# Redesigning a minibinder against a SnoaL-like domain-containing protein

Target, a bacterial SnoaL-like domain-containing protein: MTYQTPLSTSDRFEIVEQLNLHQRYIDNDASLASAQTYIGLYWPEAEFSVKDIRENVFRGVDGLKQLYDYAHSVFPLHLMRHALGTFVIDGGDNLAHVEWNWIVTWKAEKQGVVSTGTYTDRFEKRDGVWKCLSRASNVDPNWPADLFQPWVDRQETTFKAS

Starting binder: MAVTEEEKRIIEEYAKKIAKSDDPEKVLEELAERLGMDSEDALRSLRNALKYAKMRAKEDPELALKELIFNLQMLLAFFKAAYGESFGKRRR

Structure prediction before any mutation:
């Protein structure tokens, strides 16, 4: 892929900072202010898909609010931390594709890994500002069965194939 | 520390009561106490689950009930994992 305007060093740095902010503003106690800040990291028409739950595509401002509420309804995110790593940024002409891995760890009394997985993101620069246009998440199958069995059961009974 | 079959039955019972209650927050607090999830940290998560279920019930009450049962099971599993042997014990 050839671009007229390659990503600059500052473009790459700003995108990485956005990735950090995405995690900062969801790994917390739920609040209206935190939700508004998190949603503001996305363009208004953005979408977030949870690939392991086919029917959970969250679109636009209202959908991203629902995503925020969903995440806090099933995960105690104030006890967890998403660590960034292994990201590859490719793009130009004010567009970026980012693939990166998460490691979620406990920040409660127990030490250890909650989950690992991959985010696939698209970012777009508009009026000098980079924001997320789409994100897809895919949790790795190495999760402890007893921790995630309700998740698997829900997919088998609630989220049918088309 | 997995969620037991007894805990799953309790969660299902209380979720159904929540769906029919005039005061679902009170029923949730009773569930929290019964499961040892009545710390401030746990109640915050449980209240988030209830808030989400109320929103979803406006669209599909039957699905919202199934989701609430699932989300409560997940929260219990996560809190057991987060606190390990300390789970359910009160501190000052």
């Amino acid at each position: 892929m050839t671009y007229q305007t390659p990503l600059s060093t500052s473009d790459r740095f700003e995108i990485v900072e956005q990735l950090n902010l995405h995690q900062r503003y969801i790994d917390n106690d739920a609040s209206l202010a935190s939700a508004q800040t998190y949603i503001g990291l996305y363009w208004p028409e953005a979408e977030f898909s949870v690939k392991d739950i086919r029917e959970n595509v969250f679109r636009g401002v209202d959908g991203l609010k629902q995503l925020y509420d969903y995440a806090h309804s099933v995960f105690p995110l104030h006890l967890m931390r998403h660590a960034l790593g292994t990201f590859v940024i490719d793009g130009g002409d004010n567009l970026a594709h980012v693939e990166w891995n998460w490691i979620v760890t406990w920040k409660a009394e127990k030490q250890g890994v909650v989950s690992t997985g991959t985010y696939t993101d698209r970012f777009e620069k508009r009026d000098g500002v980079w924001k997320c246009l789409s994100r897809a998440s895919n949790v790795d199958p190495n999760w402890p069965a007893d921790l995630f069995q309700p998740w698997v059961d829900r997919q088998e009974t609630t989220f049918k194939a088309s | 520390m997995a969620v037991t079959e007894e805990e799953k039955r309790i969660i299902e019972e209380y979720a159904k009561k929540i769906a029919k209650s005039d005061d679902p927050e009170k029923v949730l607090e009773e569930l929290a106490e019964r499961l040892g999830m009545d710390s401030e940290d746990a109640l915050r998560s449980l209240r988030n689950a209830l808030k989400y279920a109320k929103m979803r019930a406006k669209e599909d009450p039957e699905l919202a009930l199934k989701e609430l049962i699932f989300n409560l099971q997940m929260l219990l599993a996560f809190f057991k994992a987060a606190y390990g042997e300390s789970f359910g014990k009160r501190r000052r």

Everything below, structures and outcomes alike, was computed by a model that predicts binding; none of it was measured.

## L75Y

Should the binder carry L75Y, the model predicted, its affinity for the target would fall sharply. The starting binder therefore remained the working design, the version on which each new candidate is built. Leu75 sits on the binder's helix 4, where it packed against the target's Val74 and Phe75. With Tyr75 the model could not place the complex confidently, so there are no new contacts to read. Tyrosine is larger and carries a polar hydroxyl, which may suit this greasy spot poorly.

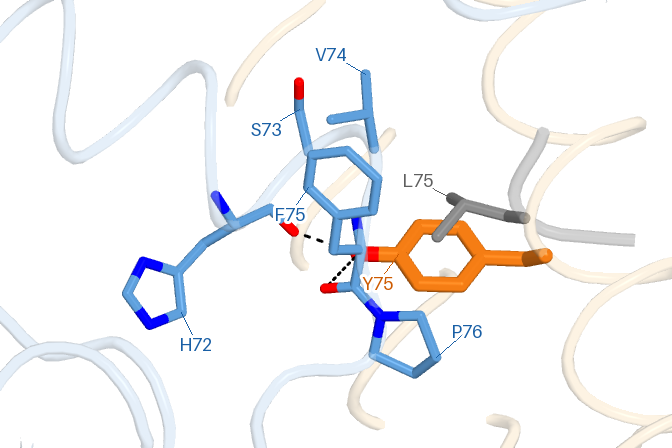
Close-up of L75Y, with the old side chain in gray, the new one in orange and the target's residues, including Val74 and Phe75, in blue. Dashes in these pictures mark polar contacts in a single prediction; the discussion ignores those that don't recur across predictions.

## F70L

The F70L variant's predicted binding to the target paralleled that of the working design, which was kept. Phe70, on helix 4, had packed on the target's Val74, Pro150, Trp151 and Arg154. Leu70 kept only Arg154 from that group and added Asp153 and Thr157. Nearby, the binder's Glu67 and Asn71 gained contacts with Arg154, while its Leu75 and Phe78 each lost a phenylalanine contact. Leucine is smaller and not aromatic, but it is still nonpolar, and the new contacts may have offset the lost ones.

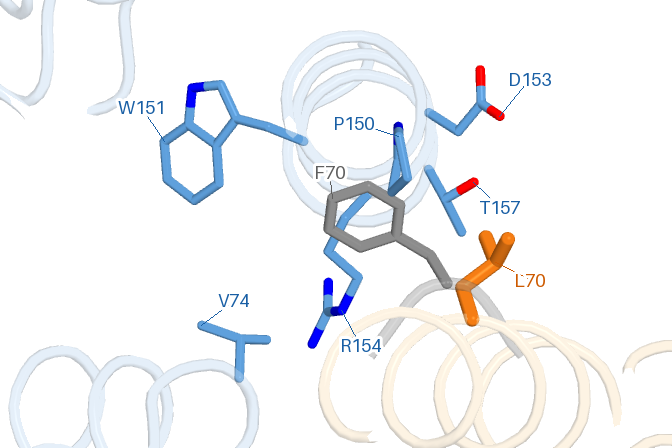
Close-up of F70L beside the target's Pro150, Trp151, Arg154 and Thr157.

## A49N/A77F/A81Y

The A49N/A77F/A81Y variant's engagement with the target likely faded badly, by the model's estimate, and the working design stood. In that design, Ala49 on helix 3 packed on the target's Ser73, and on helix 4 Ala81 packed on Trp106 while Ala77 only grazed Leu147. The candidate had no trustworthy predicted pose. All three mutations replaced a small alanine with something bulkier, so crowding is a fair suspicion, but the trial cannot say which position mattered.

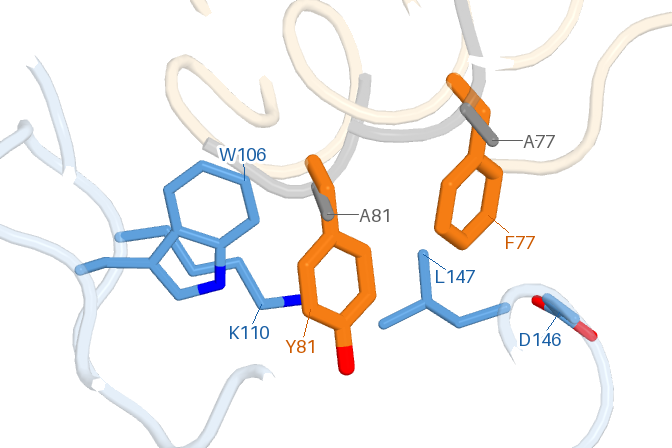
Close-up of A81Y and A77F, with the target's Trp106, Lys110, Asp146 and Leu147.

## D41L/A49L/R56K

So here's the deal with the D41L/A49L/R56K variant: it was predicted to bind the target much worse, and the working design did not change. All three positions are on helix 3. Asp41 had made slight contact with the target's His78 and Leu79, Ala49 packed on Ser73, and Arg56 brushed Gln66. Again the model settled on no reliable pose. R56K preserved the positive charge, whereas the two leucines added greasy bulk, which may have fitted badly; the mutations were not separated.

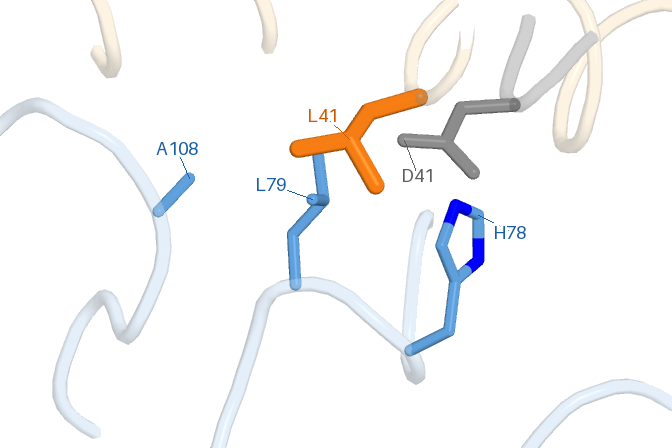
Close-up of D41L near the target's His78, Leu79 and Ala108.

## D41T/A49N

Should the binder carry D41T/A49N, its affinity for the target would be expected to fall, so the working design was retained. Both mutations looked productive locally: Thr41 packed on the target's His78, and the Asn49 side chain hydrogen-bonded to the backbone of Ser73 while still packing there. Elsewhere, the binder's Asn71 lost its hydrogen bond to Ser73, and its Leu75 lost Phe75. The polar gain on helix 3 may simply not have repaid those losses on helix 4.

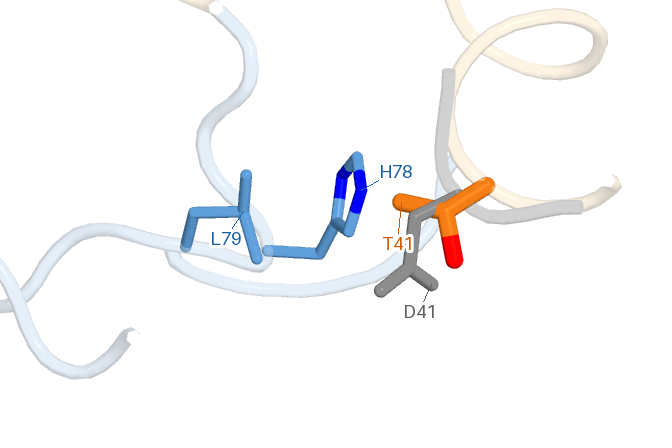
Close-up of D41T with the target's His78 and Leu79.

## L63A/Y83R

The L63A/Y83R variant's predicted binding to the target underperformed the working design, which stayed in place. These positions lie towards opposite ends of helix 4. Leu63 had packed on the target's Thr158, and Ala63 reached nothing steadily. Tyr83 had packed on Glu109, and Arg83 hardly met it. Arginine's charge is opposite to glutamate's, yet no salt bridge appeared in the model. Lost packing at both places may explain the drop, in unknown shares.

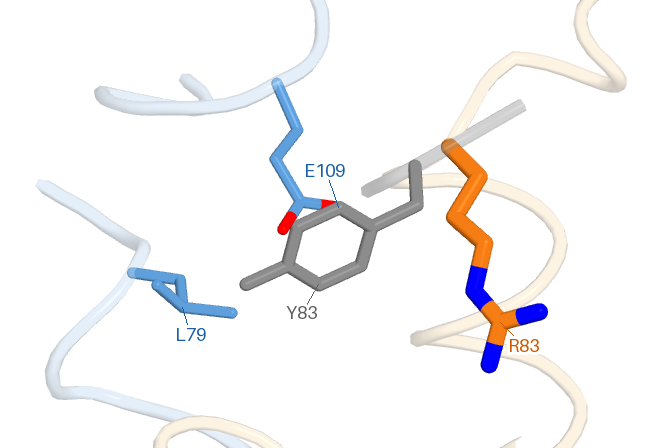
Close-up of Y83R near the target's Leu79 and Glu109.

## A49E

The A49E variant's engagement with the target likely faded severely, according to the model, and the working design was kept. Ala49, on helix 3, packed on the target's Ser73. With Glu49 there was no confident placement of the complex. Glutamate is both larger than alanine and charged, and either property could be the problem at this close contact.

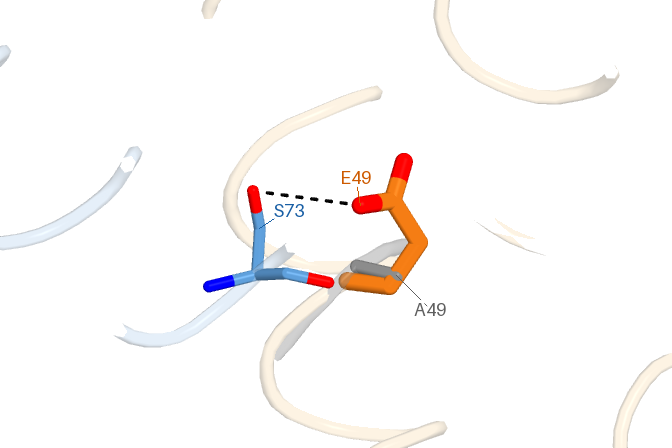
Close-up of A49E beside the target's Ser73.

## Y52F/L75V

So here's the deal with the Y52F/L75V variant: it was predicted to bind the target worse, leaving the working design as it was. On helix 3, Phe52 kept all of Tyr52's packing on the target's Asp69, Tyr70 and Ser73. On helix 4, Val75 only skimmed Ser73 and Val74, where Leu75 had packed on Val74 and Phe75. The binder's Phe78 gained Val74. Valine's shorter side chain may have cost contact, although the pair was not tested separately.

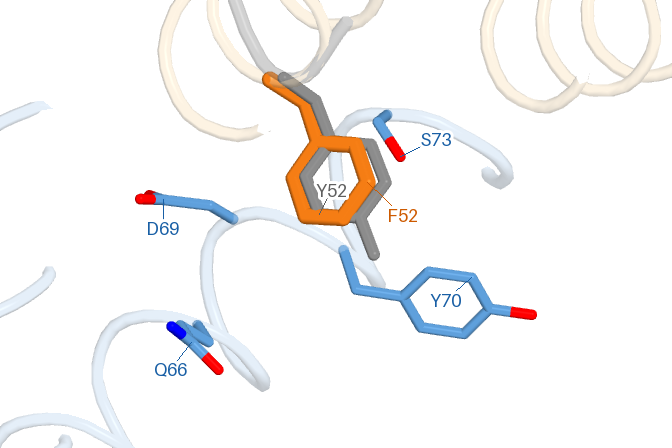
Close-up of Y52F with the target's Gln66, Asp69, Tyr70 and Ser73.

## N48G/N71T/M74I

Should the binder carry N48G/N71T/M74I, the model expected its affinity for the target to fall steeply, and the working design held its place. Asn48, on helix 3, had packed on the target's His72. On helix 4, Asn71 hydrogen-bonded to Ser73 and packed on Val74, and Met74 covered Val74, Phe148, Pro150 and Trp151. No confident pose emerged for the candidate. Glycine removes a side chain altogether, and threonine and isoleucine change shape in a busy region, but the blame cannot be divided.

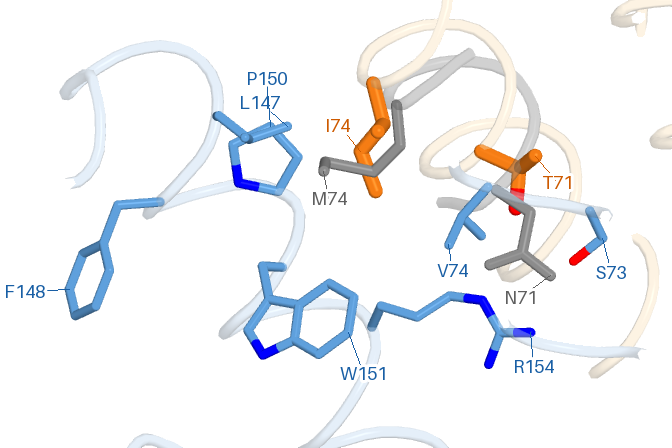
Close-up of M74I and N71T among the target's Ser73, Val74, Phe148, Pro150 and Trp151.

## R44I

The R44I variant's predicted binding to the target outperformed the working design, so R44I was carried forward. Arg44, on helix 3, had packed on the target's Asp29 and formed a salt bridge with it. Ile44 gave up the salt bridge, still packed on Asp29 and added His78. Because this mutation was made alone, the gain belongs to it: here nonpolar packing across two residues may be worth more than one exposed charge pair.

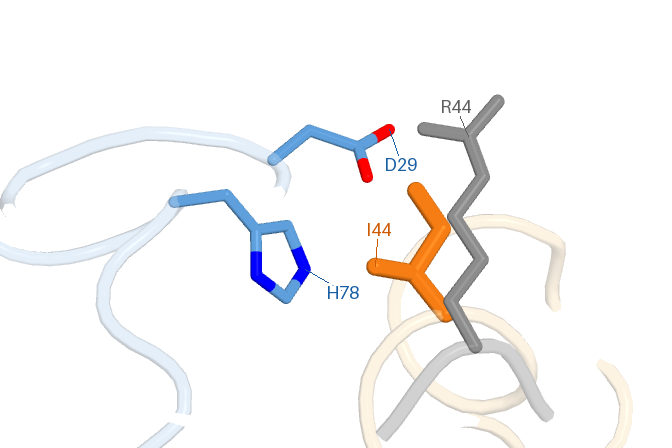
Close-up of R44I with the target's Asp29 and His78.

## I44Q/F78I

The I44Q/F78I variant's engagement with the target likely faded greatly, in the model's view, and the working design, now with Ile44, was kept. Gln44 held the target's Asp29 but lost His78. On helix 4, Phe78 had reached Phe75, Pro76, Met80, Trp106, Leu147 and Phe148; Ile78 kept only Phe75, Pro76 and Trp106. Isoleucine is smaller and lacks an aromatic ring, so it may have filled this pocket less well, though the two mutations were not isolated.

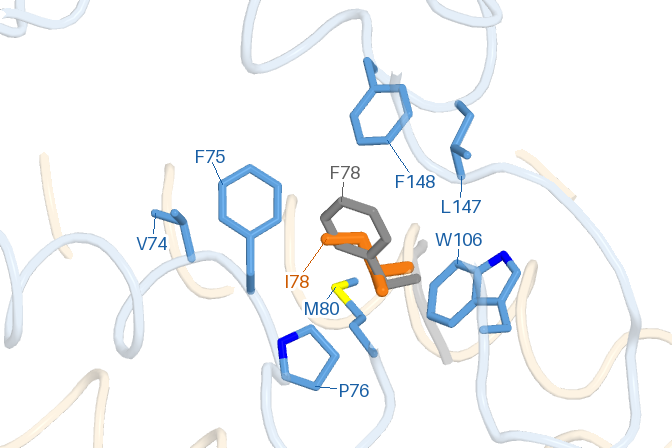
Close-up of F78I among the target's Phe75, Pro76, Met80, Trp106, Leu147 and Phe148.

## M55I/A81I

So here's the deal with the M55I/A81I variant: it was predicted to bind the target better, and both mutations entered the working design. On helix 3, Met55 had packed on the target's Asp69, which Ile55 merely grazed. On helix 4, Ala81 had only light contacts, whereas Ile81 packed on Leu147. The binder's Glu67 also gained Thr158, and its Asn71 a hydrogen bond to Arg154. The larger nonpolar side chain at 81 may have helped, but the pair shares the credit.

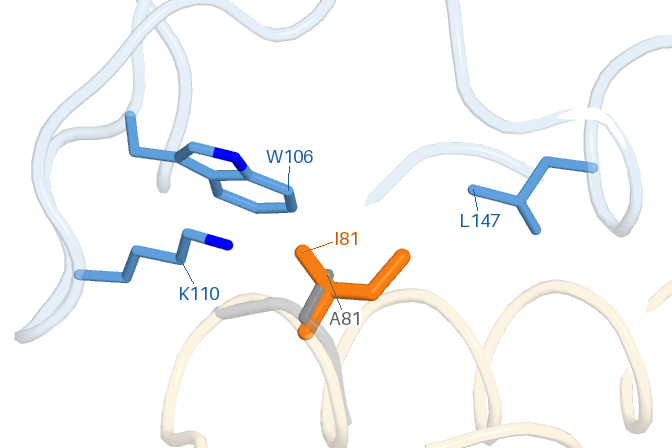
Close-up of A81I with the target's Trp106, Lys110 and Leu147.

## Y52F/L63Q/Q73E

Should the binder carry Y52F/L63Q/Q73E, its affinity for the target was predicted to rise, and all three mutations were carried forward. On helix 3, Phe52 kept Tyr52's contacts with the target's Asp69, Tyr70 and Ser73 and added Phe159. On helix 4, Leu63's packing on Thr158 gave way to a hydrogen bond from the Gln63 side chain to the backbone of Glu156. Glu73 formed a salt bridge with Arg154, where Gln73 had held nothing steadily. Opposite charges offer a plausible reason at 73, but no mutation was tested alone.

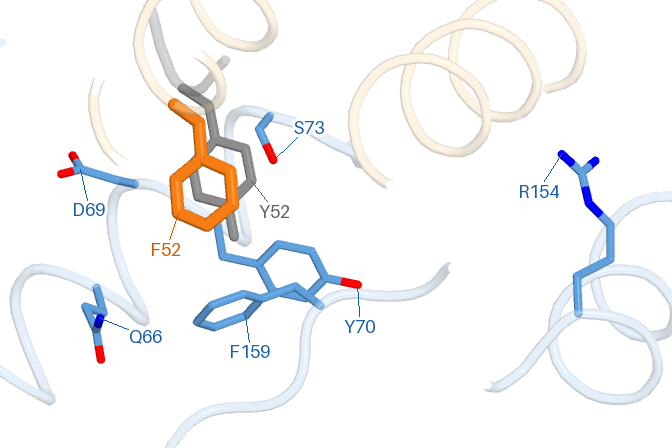
Close-up of Y52F with the target's Asp69, Tyr70, Ser73 and Phe159.

## F70H/F79V

The F70H/F79V variant's predicted binding to the target fell far short of the working design, which was retained. Both positions are on helix 4. Phe70 now packed on the target's Pro150, Trp151, Arg154 and Thr158; His70 kept Arg154 and hydrogen-bonded to Thr158. Phe79 had packed on Pro76 and Leu79, and Val79 held neither. One polar contact may be poor payment for so much lost nonpolar surface.

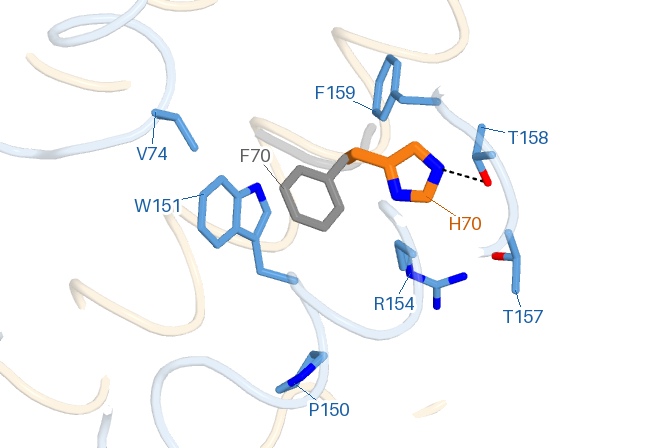
Close-up of F70H near the target's Pro150, Trp151, Arg154 and Thr158.

## N48H/R56L

The N48H/R56L variant's engagement with the target likely faded markedly, by the model's reckoning, and the working design stood. On helix 3, His48 kept the target's His72 and added Ala30, but Leu56 lost Arg56's packing on Phe159. The binder's Ile44, Phe52 and Gln63 each lost a contact too, while Glu67 gained a salt bridge with Arg154. These scattered losses fit a decline, but don't fully explain its size.

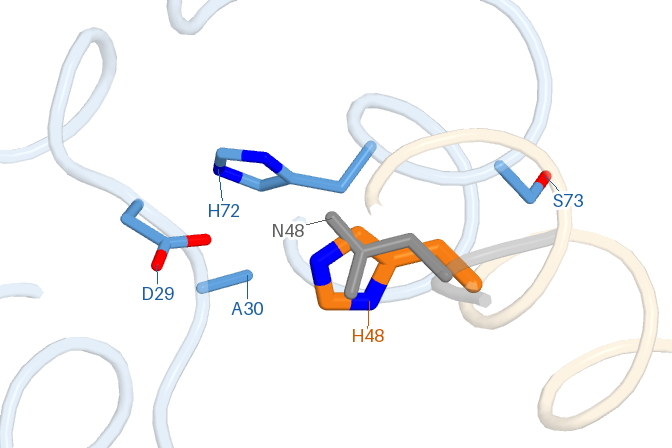
Close-up of N48H with the target's Asp29, Ala30, His72 and Ser73.

## F52Y/F78S/S86K

So here's the deal with the F52Y/F78S/S86K variant: it was predicted to bind the target worse, and the working design was unchanged. Tyr52 lost the target's Phe159. Ser78 kept only Pro76 of Phe78's five partners. In the loop after helix 4, Lys86 replaced Ser86's hydrogen bond to Glu109 with a salt bridge. Small, polar serine probably left a nonpolar pocket underfilled, a loss the new charge pair may not have covered.

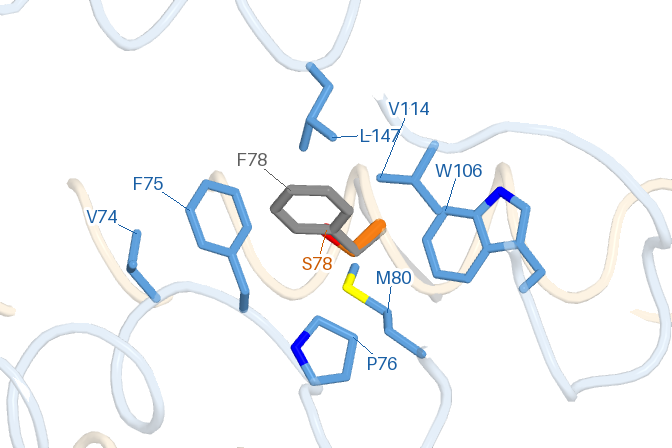
Close-up of F78S among the target's Phe75, Pro76, Met80, Trp106 and Leu147.

## R56F/F70Y

Should the binder carry R56F/F70Y, its affinity for the target would be predicted to fall heavily, so the working design was kept. On helix 3, Phe56 lost the target's Phe159. On helix 4, Tyr70 kept Trp151 and met Arg54, but lost Pro150, Arg154 and Thr158. The binder's Lys8 gained a salt bridge with Asp153. Tyrosine's added hydroxyl may sit badly where phenylalanine fitted, though R56F could be equally involved.

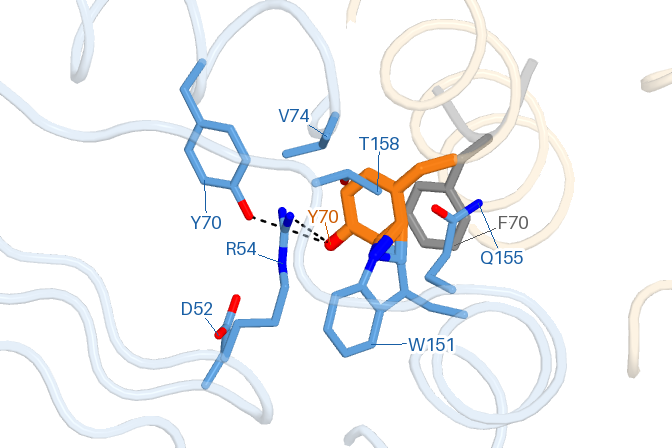
Close-up of F70Y with the target's Arg54, Trp151 and Thr158.

## A82D

The A82D variant's predicted binding to the target paralleled that of the working design, which was not replaced. Ala82, on helix 4, had packed on the target's Trp106 and shared a backbone-to-backbone hydrogen bond with Lys110. Asp82 held neither. The binder's Tyr83 exchanged Glu109 for Trp106, and Ala2 gained a backbone hydrogen bond to Asp146. Those gains may have compensated, but the contacts don't settle why the outcome held steady.

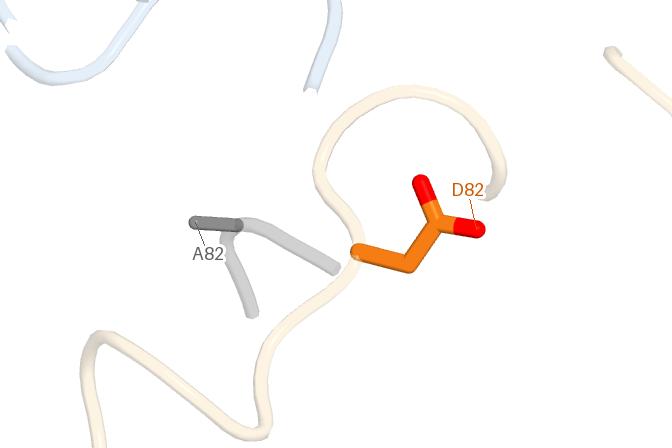
The A82D variant, with the old binder laid onto the new pose and no target residue close enough to be drawn.

## The best design overall

The best design was the one carrying R44I, M55I, A81I, Y52F, L63Q and Q73E, predicted to bind far better than the starting binder.

Best binder: MAVTEEEKRIIEEYAKKIAKSDDPEKVLEELAERLGMDSEDALISLRNALKFAKIRAKEDPEQALKELIFNLEMLLAFFKIAYGESFGKRRR

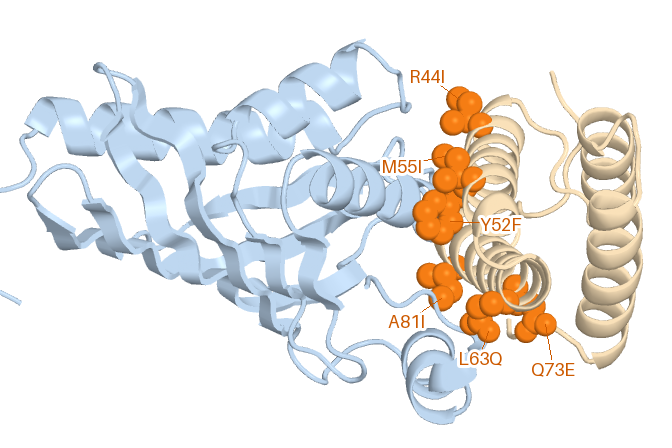
The whole complex, with the target in pale blue, the binder in pale orange and the side chains that differ from the start as orange spheres.

## What this target wants from a binder

The predictions favor a nonpolar helix 4 as the core of the interface. Phe78 fills a pocket lined by the target's Phe75, Pro76, Met80, Trp106 and Leu147; isoleucine and serine there both appeared in weaker candidates, though always with other mutations. Position 70 favors a nonpolar side chain: leucine alone matched phenylalanine in the starting design, while histidine and tyrosine came with large predicted losses in combinations. Leucine suits position 75, where tyrosine alone was strongly disfavored and valine appeared in a weaker pair. Isoleucine at 81 looks promising, but was tested only alongside M55I.

On helix 3, position 44 gives the clearest lesson: isoleucine alone improved on arginine, despite losing a salt bridge. Position 49 is best left as alanine, since glutamate alone was very costly and neither asparagine nor leucine appeared in a better candidate. Position 52 needs an aromatic ring, but the choice between phenylalanine and tyrosine remains open.

Polar groups seem useful at the edges, as with Glu73 facing the target's Arg154 and Gln63 reaching the backbone of Glu156, although those gains arrived together. What to avoid is bulk or charge against Ser73, and polar or undersized replacements in the Phe78 pocket. A new hydrogen bond or salt bridge is not enough by itself: several candidates gained one and were still predicted to bind worse.